# Nanobody variants against a cupin type-2 domain-containing protein

The target was a bacterial cupin type-2 domain-containing protein.

Target sequence: MKDNIFSNTPSLITGEIFSELLKCRNVVIQKIVSSDKPDHIIYNQPQDEWVILLQGKATLQLENNIINLTSGDYLFIPANTCHQVTKTSTNPYCIWLAVHINPED

Starting nanobody, numbered sequentially along the chain: QVQLQESGGGLVQAGGSLRLSCAASGYTVSDQNNAWYRQAPGKEREFVAAIYTDGSTNYADSVKGRFTISRDNAKNTVYLQMNSLKPEDTAVYYCAAFVQEDGRRNKYWGQGTQVTVSS

Here is the predicted structure of the unmutated complex.
Amino acid sequence: MKDNIFSNTPSLITGEIFSELLKCRNVVIQKIVSSDKPDHIIYNQPQDEWVILLQGKATLQLENNIINLTSGDYLFIPANTCHQVTKTSTNPYCIWLAVHINPED
Amino acid sequence: QVQLQESGGGLVQAGGSLRLSCAASGYTVSDQNNAWYRQAPGKEREFVAAIYTDGSTNYADSVKGRFTISRDNAKNTVYLQMNSLKPEDTAVYYCAAFVQEDGRRNKYWGQGTQVTVSS
Repeated sequence: MKDNIFSNTPSLITGEIFSELLKCRNVVIQKIVSSDKPDHIIYNQPQDEWVILLQGKATLQLENNIINLTSGDYLFIPANTCHQVTKTSTNPYCIWLAVHINPED
Repeated sequence: QVQLQESGGGLVQAGGSLRLSCAASGYTVSDQNNAWYRQAPGKEREFVAAIYTDGSTNYADSVKGRFTISRDNAKNTVYLQMNSLKPEDTAVYYCAAFVQEDGRRNKYWGQGTQVTVSS
């Protein structure tokens, strides 16, 4: 069924909202909406992650590297790699699409 | 189902100490990231402290050196030891769990516990 990732975007004052778009086999795709006050949590997960920033501007720390993102930028975050979203824009809020690939078996 | 229950809040004089507890069910605290946030009247909720699966911790600058996050895996409980309390620490304190399973990220919140620090 067709849908649009920009539709029905909730308003946030703080943090992030995660919405599942698809779970298929070992792949989970989530929509992420970020306020300008990220949750301040470092992620380190066993999944490989491919993520694209569809709307907004953001700063991501990937281990010791600082990466500035604008709309359309994407990157691959290998499994077991510490990463944190440290800054996100307002007007517009950031909308991301994240693909998490679980290890097989 | 994930549930978080805070306790240990109350009224305390400036310079005093309190220990907050967050009893967790529906997940194992050592397997996920756990955090404390707080919200003062008329203000937005702000980060206080986090404890990660590897035992490492992170603190907001305003509480570094005064607050300590910890966990007791046998009791499936997360703690916030708050020392040298100041009136500006007055807030509702919320326990949060950042649960990630099968590539799915979810957040869970407790109901909050009031901490009031008097002059």

All structures and binding outcomes here came from prediction, not measurement.

## Trial 1: Y52K

In the Y52K variant, predicted recognition of the target was poorer than in the starting design, which served as the reference. Tyr52 in CDR2 had rested against target Ile42 and hydrogen-bonded to its backbone. A flexible, charged lysine probably suited that hydrophobic neighbour less well, though the variant could not be placed reliably.

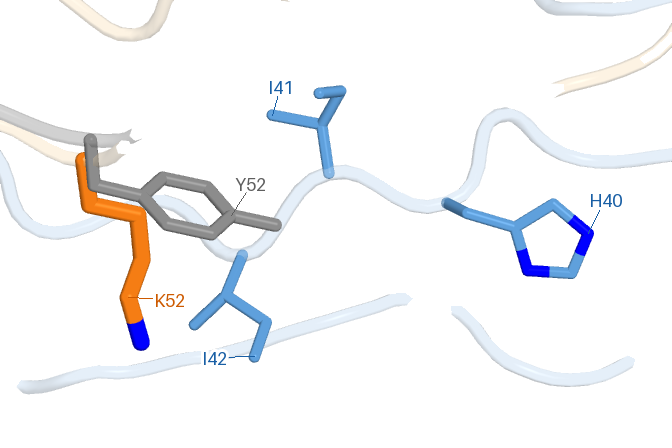
Y52K beside target His40, Ile41 and Ile42, with the old side chain gray, the new one orange and target residues blue. Here and below, any dashes link polar atoms that lie close in one sampled model; the description keeps to bonds found in a majority of the models.

## Trial 2: R105L

Let's talk about R105L, which was predicted to hurt binding badly. Arg105 in CDR3 had packed against target Phe18, Tyr43 and His100, hydrogen-bonded to Gln45 and His83, and formed a salt bridge with Glu49. Its backbone also bonded to target Gln30. No dependable pose emerged, but leucine is shorter and cannot supply those polar side-chain interactions.

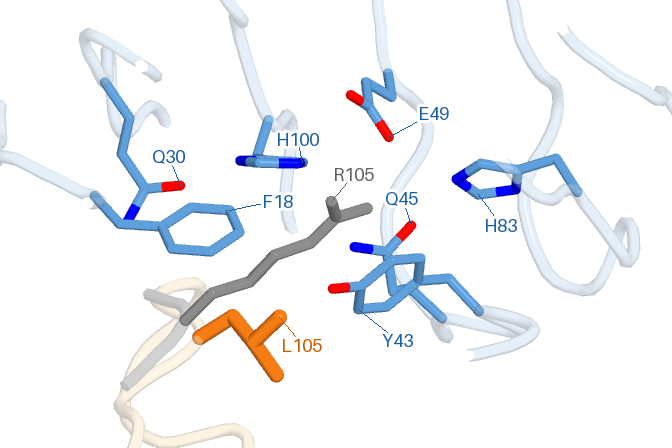
R105L among target Phe18, Tyr43, Glu49 and His100.

## Trial 3: G103W

With G103W, the binder was expected to hold the target far more loosely. The backbone of Gly103 in CDR3 had hydrogen-bonded to target His100 and Asn102. Such a close approach may have left no room for tryptophan, although the variant's placement was uncertain.

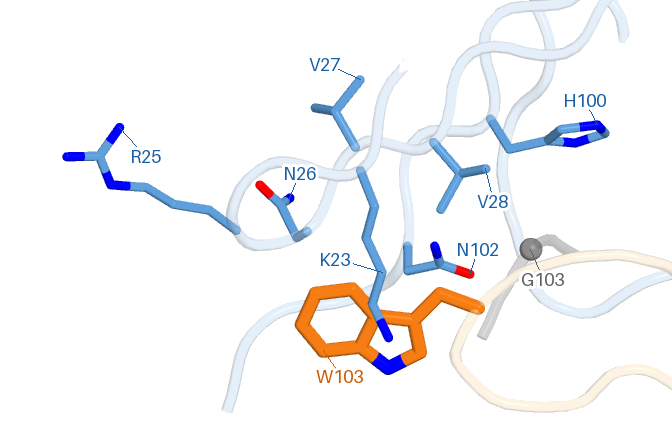
G103W near target Val28, His100 and Asn102.

## Trial 4: K107N

In the K107N variant, modelled recognition was much poorer than in the reference. Lys107 in CDR3 had lain against target Phe18 and Asp39, forming a salt bridge with Asp39 and a hydrogen bond to the Glu16 backbone. The new contacts could not be established, but neutral asparagine was probably a poor match for this acidic patch.

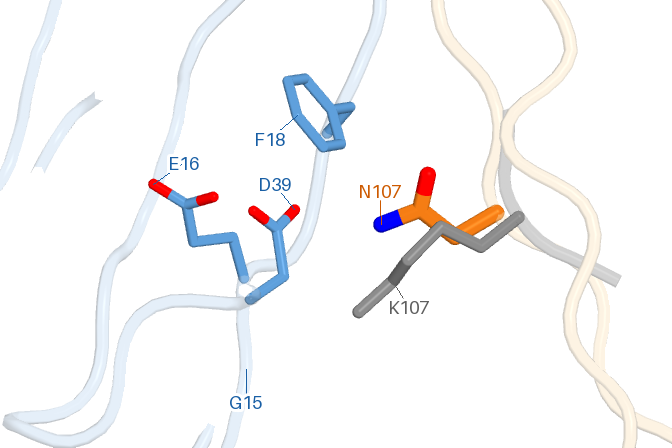
K107N beside target Glu16, Phe18 and Asp39.

## Trial 5: N33G

Next came N33G, which hurt predicted binding severely. Asn33 in CDR1 had only grazed target Ile41 and Ile42, and the variant gave no trustworthy pose. The contacts did not explain so large a loss; glycine may have loosened the loop.

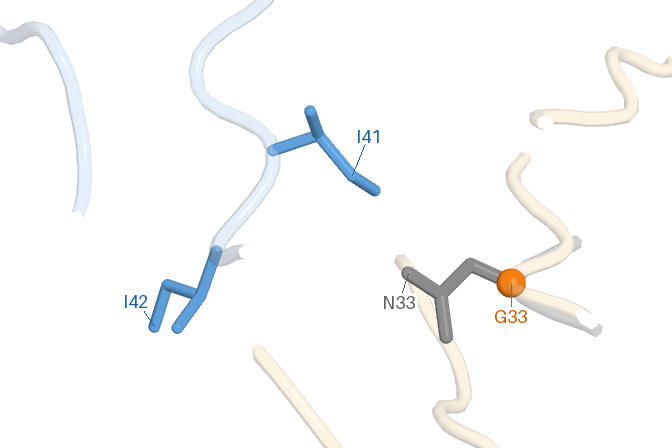
N33G near target Ile41 and Ile42.

## Trial 6: G103T

As for G103T, the binder was predicted to bind far more loosely. The model could not settle on a complex, leaving the fate of the backbone bonds to target His100 and Asn102 unknown. Since even threonine was costly, the position seemed to need glycine's tiny size or its backbone freedom.

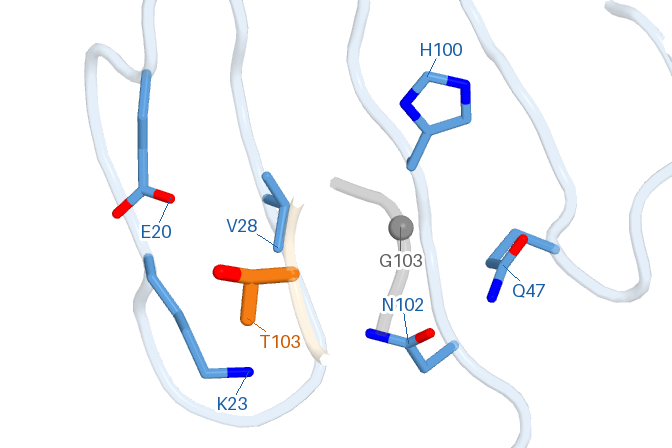
G103T laid onto the earlier design's pose, near target Val28, His100 and Asn102.

## Trial 7: R105W

In the R105W variant, computed recognition was poorer than in the reference. Tryptophan kept the packing on target Phe18 and Tyr43 and the backbone bond to Gln30, but lost the contacts with Gln45, Glu49, His83 and His100. Neighbouring contacts shifted too: binder Lys107 gained a salt bridge to target Glu16, while binder Gly103 lost its bond to target Asn102. The retained packing may explain why tryptophan cost less than leucine.

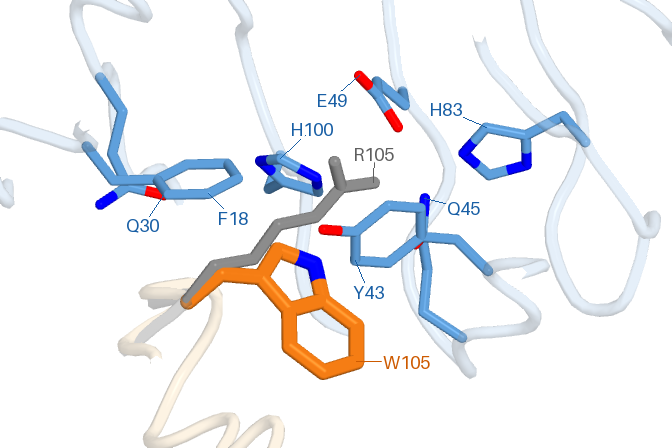
R105W among target Phe18, Gln30, Tyr43 and Glu49.

## Trial 8: N58D

Turning to N58D, this mutation helped predicted binding and was kept in the new reference. Asn58 in CDR2 had scarcely reached target His40, whereas aspartate hydrogen-bonded to it. A carboxylate is a good acceptor for a histidine NH, and that gain apparently outweighed the loss of packing between binder Gln100 and target Gln45.

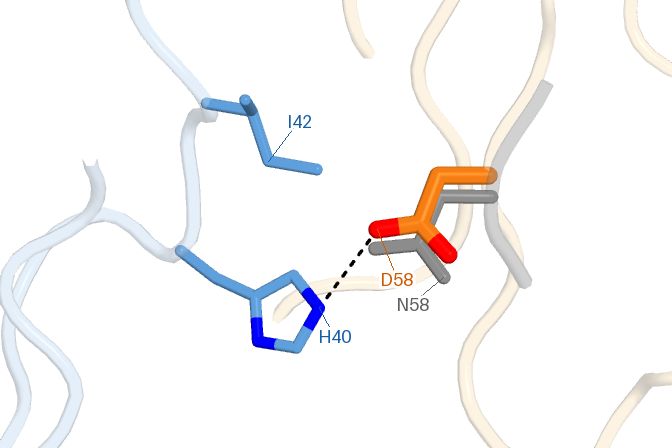
N58D beside target His40 and Ile42.

## Trial 9: D102N

With D102N added, the binder was expected to bind more loosely than the N58D reference. Binder Asp102 in CDR3 had made a backbone hydrogen bond to target Asn102. Its replacement lost that bond and merely brushed target Lys23 and Val28. The negative charge may have helped position the loop near the lysine.

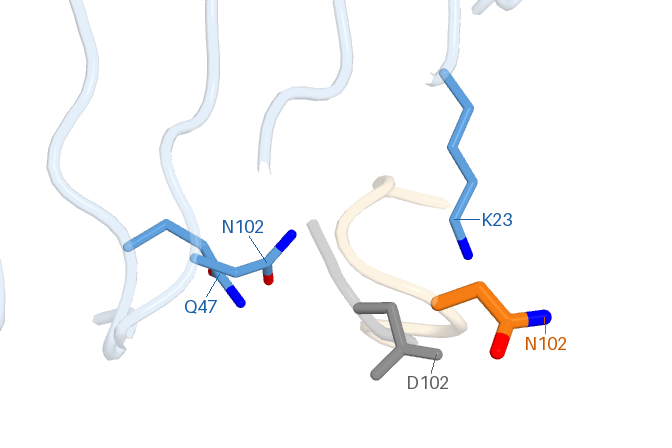
Binder mutation D102N near target Lys23, Gln47 and Asn102.

## Trial 10: V99L

In the V99L variant, predicted recognition improved, and the mutation joined N58D in the reference. Neither valine nor leucine at this CDR3 position touched the target consistently. However, neighbouring Gln100 regained its packing on target Gln45 and added a hydrogen bond to it, suggesting that leucine acted indirectly by adjusting the loop.

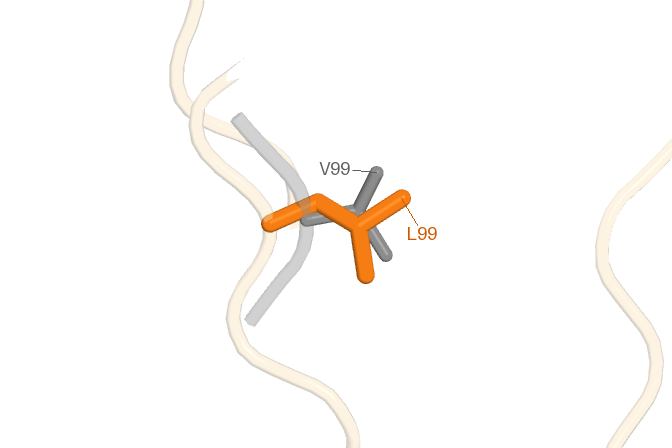
V99L, with no target residue close enough to be drawn.

## Trial 11: N106S

Let's consider N106S, which helped modelled binding and was carried forward with N58D and V99L as the reference. Both side chains at this CDR3 position only skimmed target Phe18, and binder Gln100 lost its hydrogen bond to target Gln45. The contacts therefore did not account for the gain.

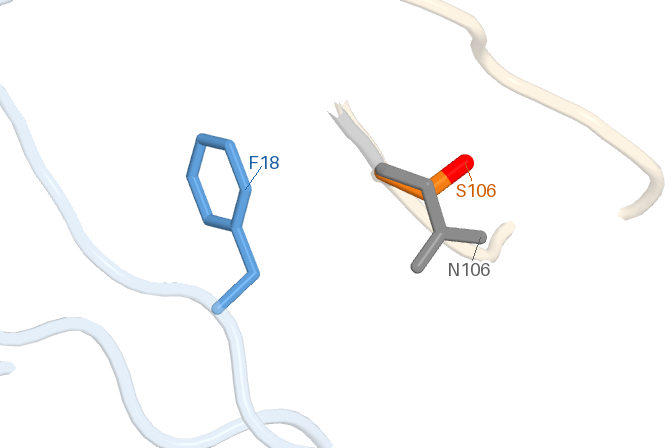
N106S beside target Phe18.

## Trial 12: R105Y

As for R105Y, the binder was predicted to hold the target more loosely. Tyrosine preserved arginine's packing and hydrogen bonds and added packing on target Ile32 and Glu49, while other binder residues gained contacts with target Ile41 and His100. However, the salt bridge to Glu49 became a neutral side chain's hydrogen bond. Filling the site apparently made up only in part for the missing charge.

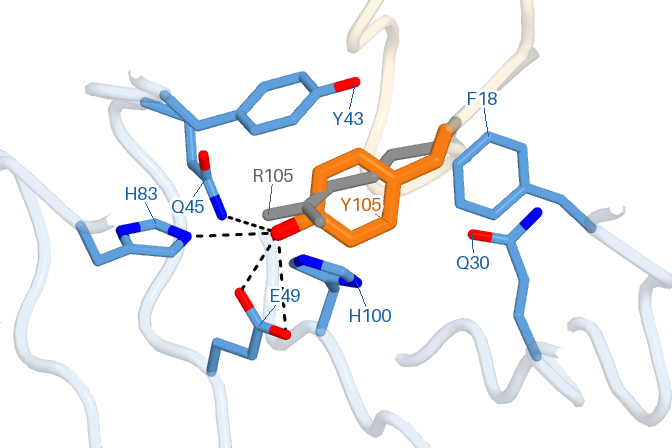
R105Y among target Phe18, Tyr43, Glu49 and His83.

## Trial 13: Q100L

In the Q100L variant, computed recognition fell below that of the reference. Gln100 in CDR3 had packed against target Gln45 and hydrogen-bonded to Gln47. Leucine touched both but could not make the bond, so these polar neighbours seemed to prefer a polar partner.

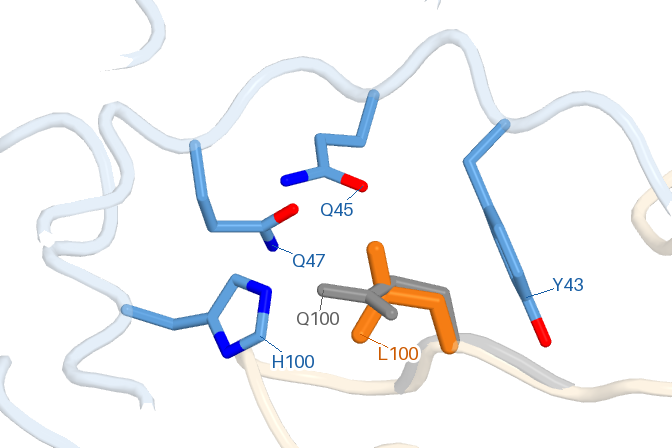
Q100L beside target Gln45 and Gln47.

## Trial 14: F98W

Next was F98W, which hurt predicted binding greatly. Like Phe98 in CDR3, tryptophan packed on target Asp39 and Ile41. It also hydrogen-bonded to Asp39, and binder Asn33 and Tyr52 gained packing on target Ile41. These additions left the loss unexplained, though the larger ring may have strained the fit.

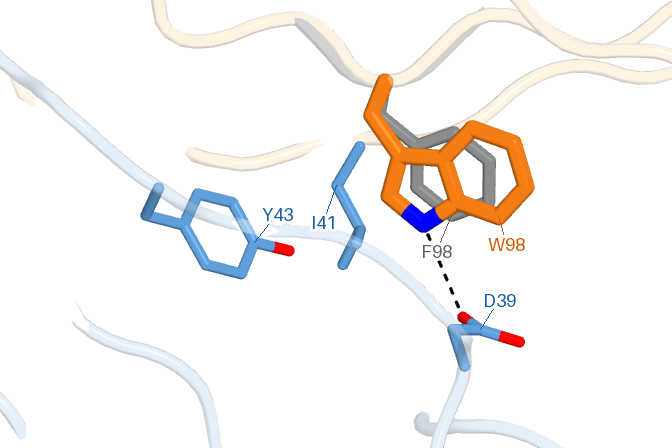
F98W against target Asp39, Ile41 and Tyr43.

## Trial 15: G103W

With G103W, now made on the reference carrying N58D, V99L and N106S, expected binding was again far looser. Glycine had still bonded through its backbone to target His100 and Asn102, and the variant again had no reliable placement. The accumulated mutations had evidently made no room for bulk here.

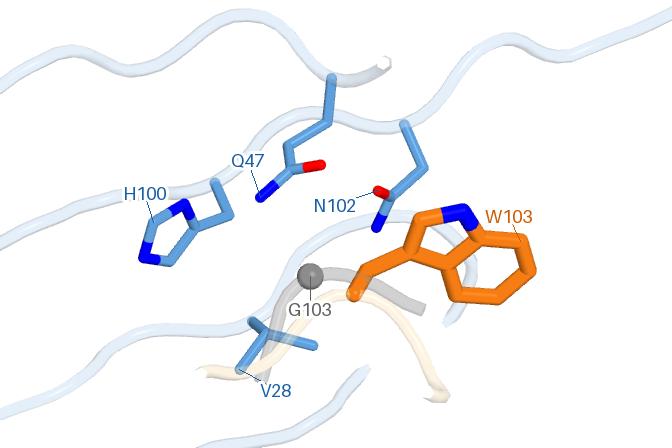
G103W near target Val28, Gln47, His100 and Asn102.

## Trial 16: R105G

In the R105G variant, predicted recognition was far poorer than in the reference. Of arginine's contacts, only the backbone bond to target Gln30 survived. Binder Gln100 also lost its bond to target Gln47, while binder Arg104 gained packing on target Glu20. Much of the value of position 105 thus appeared to lie in its side chain.

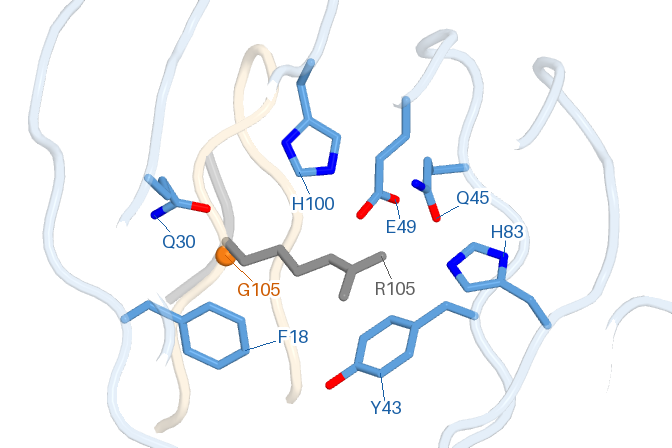
R105G among target Phe18, Gln30, Tyr43 and Glu49.

## Trial 17: K107Y

Turning to K107Y, this mutation hurt modelled binding severely. Tyrosine packed on target Glu16, Phe18 and Asp39 and hydrogen-bonded to Asp39 and Tyr43, but the salt bridge and the bond to the Glu16 backbone disappeared. Elsewhere, packing on target Ile41 increased and binder Arg105 lost its packing on target His100. Together with K107N, this pointed to a need for positive charge.

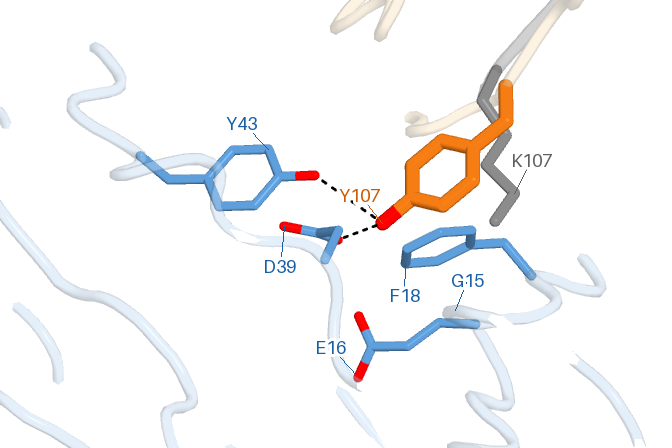
K107Y beside target Glu16, Phe18, Asp39 and Tyr43.

## The design with N58D, V99L and N106S

The best design combined N58D, V99L and N106S. It was predicted to bind far better than the start, and its interface was modelled with confidence.

Final sequence: QVQLQESGGGLVQAGGSLRLSCAASGYTVSDQNNAWYRQAPGKEREFVAAIYTDGSTDYADSVKGRFTISRDNAKNTVYLQMNSLKPEDTAVYYCAAFLQEDGRRSKYWGQGTQVTVSS

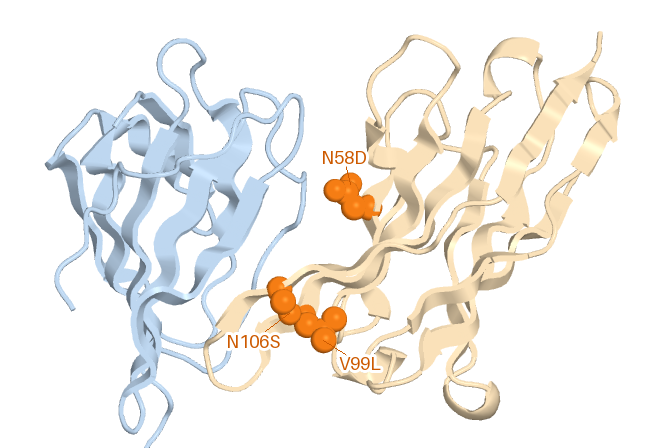
The whole final complex, with the target pale blue, the binder pale orange and side chains that differ from the start as orange spheres.

## What the predictions favored

The predictions favored an interface carried mainly by CDR3, with positive side chains meeting the target's acids: Arg105 at target Glu49 and Lys107 at target Asp39. Large aromatics at binder position 105 cost less than leucine or glycine, but none matched arginine. The loop also did best with glycine at 103 for a close backbone approach, aspartate at 102, polar glutamine at 100 and phenylalanine rather than tryptophan at 98. Leu99 and Ser106 helped despite little or no direct contact.

Outside CDR3, the preferred binder residues were Tyr52 against target Ile42, Asp58 as a hydrogen-bond partner for target His40, and Asn33 rather than glycine. Binder Glu44, Phe47 and Arg104 also contacted the target, at Lys37, His40 and Glu20 respectively, but were never varied.

The predictions argued against removing the charge at binder positions 102, 105 or 107, adding a side chain at 103, or enlarging the ring at 98. Extra contacts alone were a poor guide, since R105Y, F98W and K107Y all added some and still weakened predicted binding.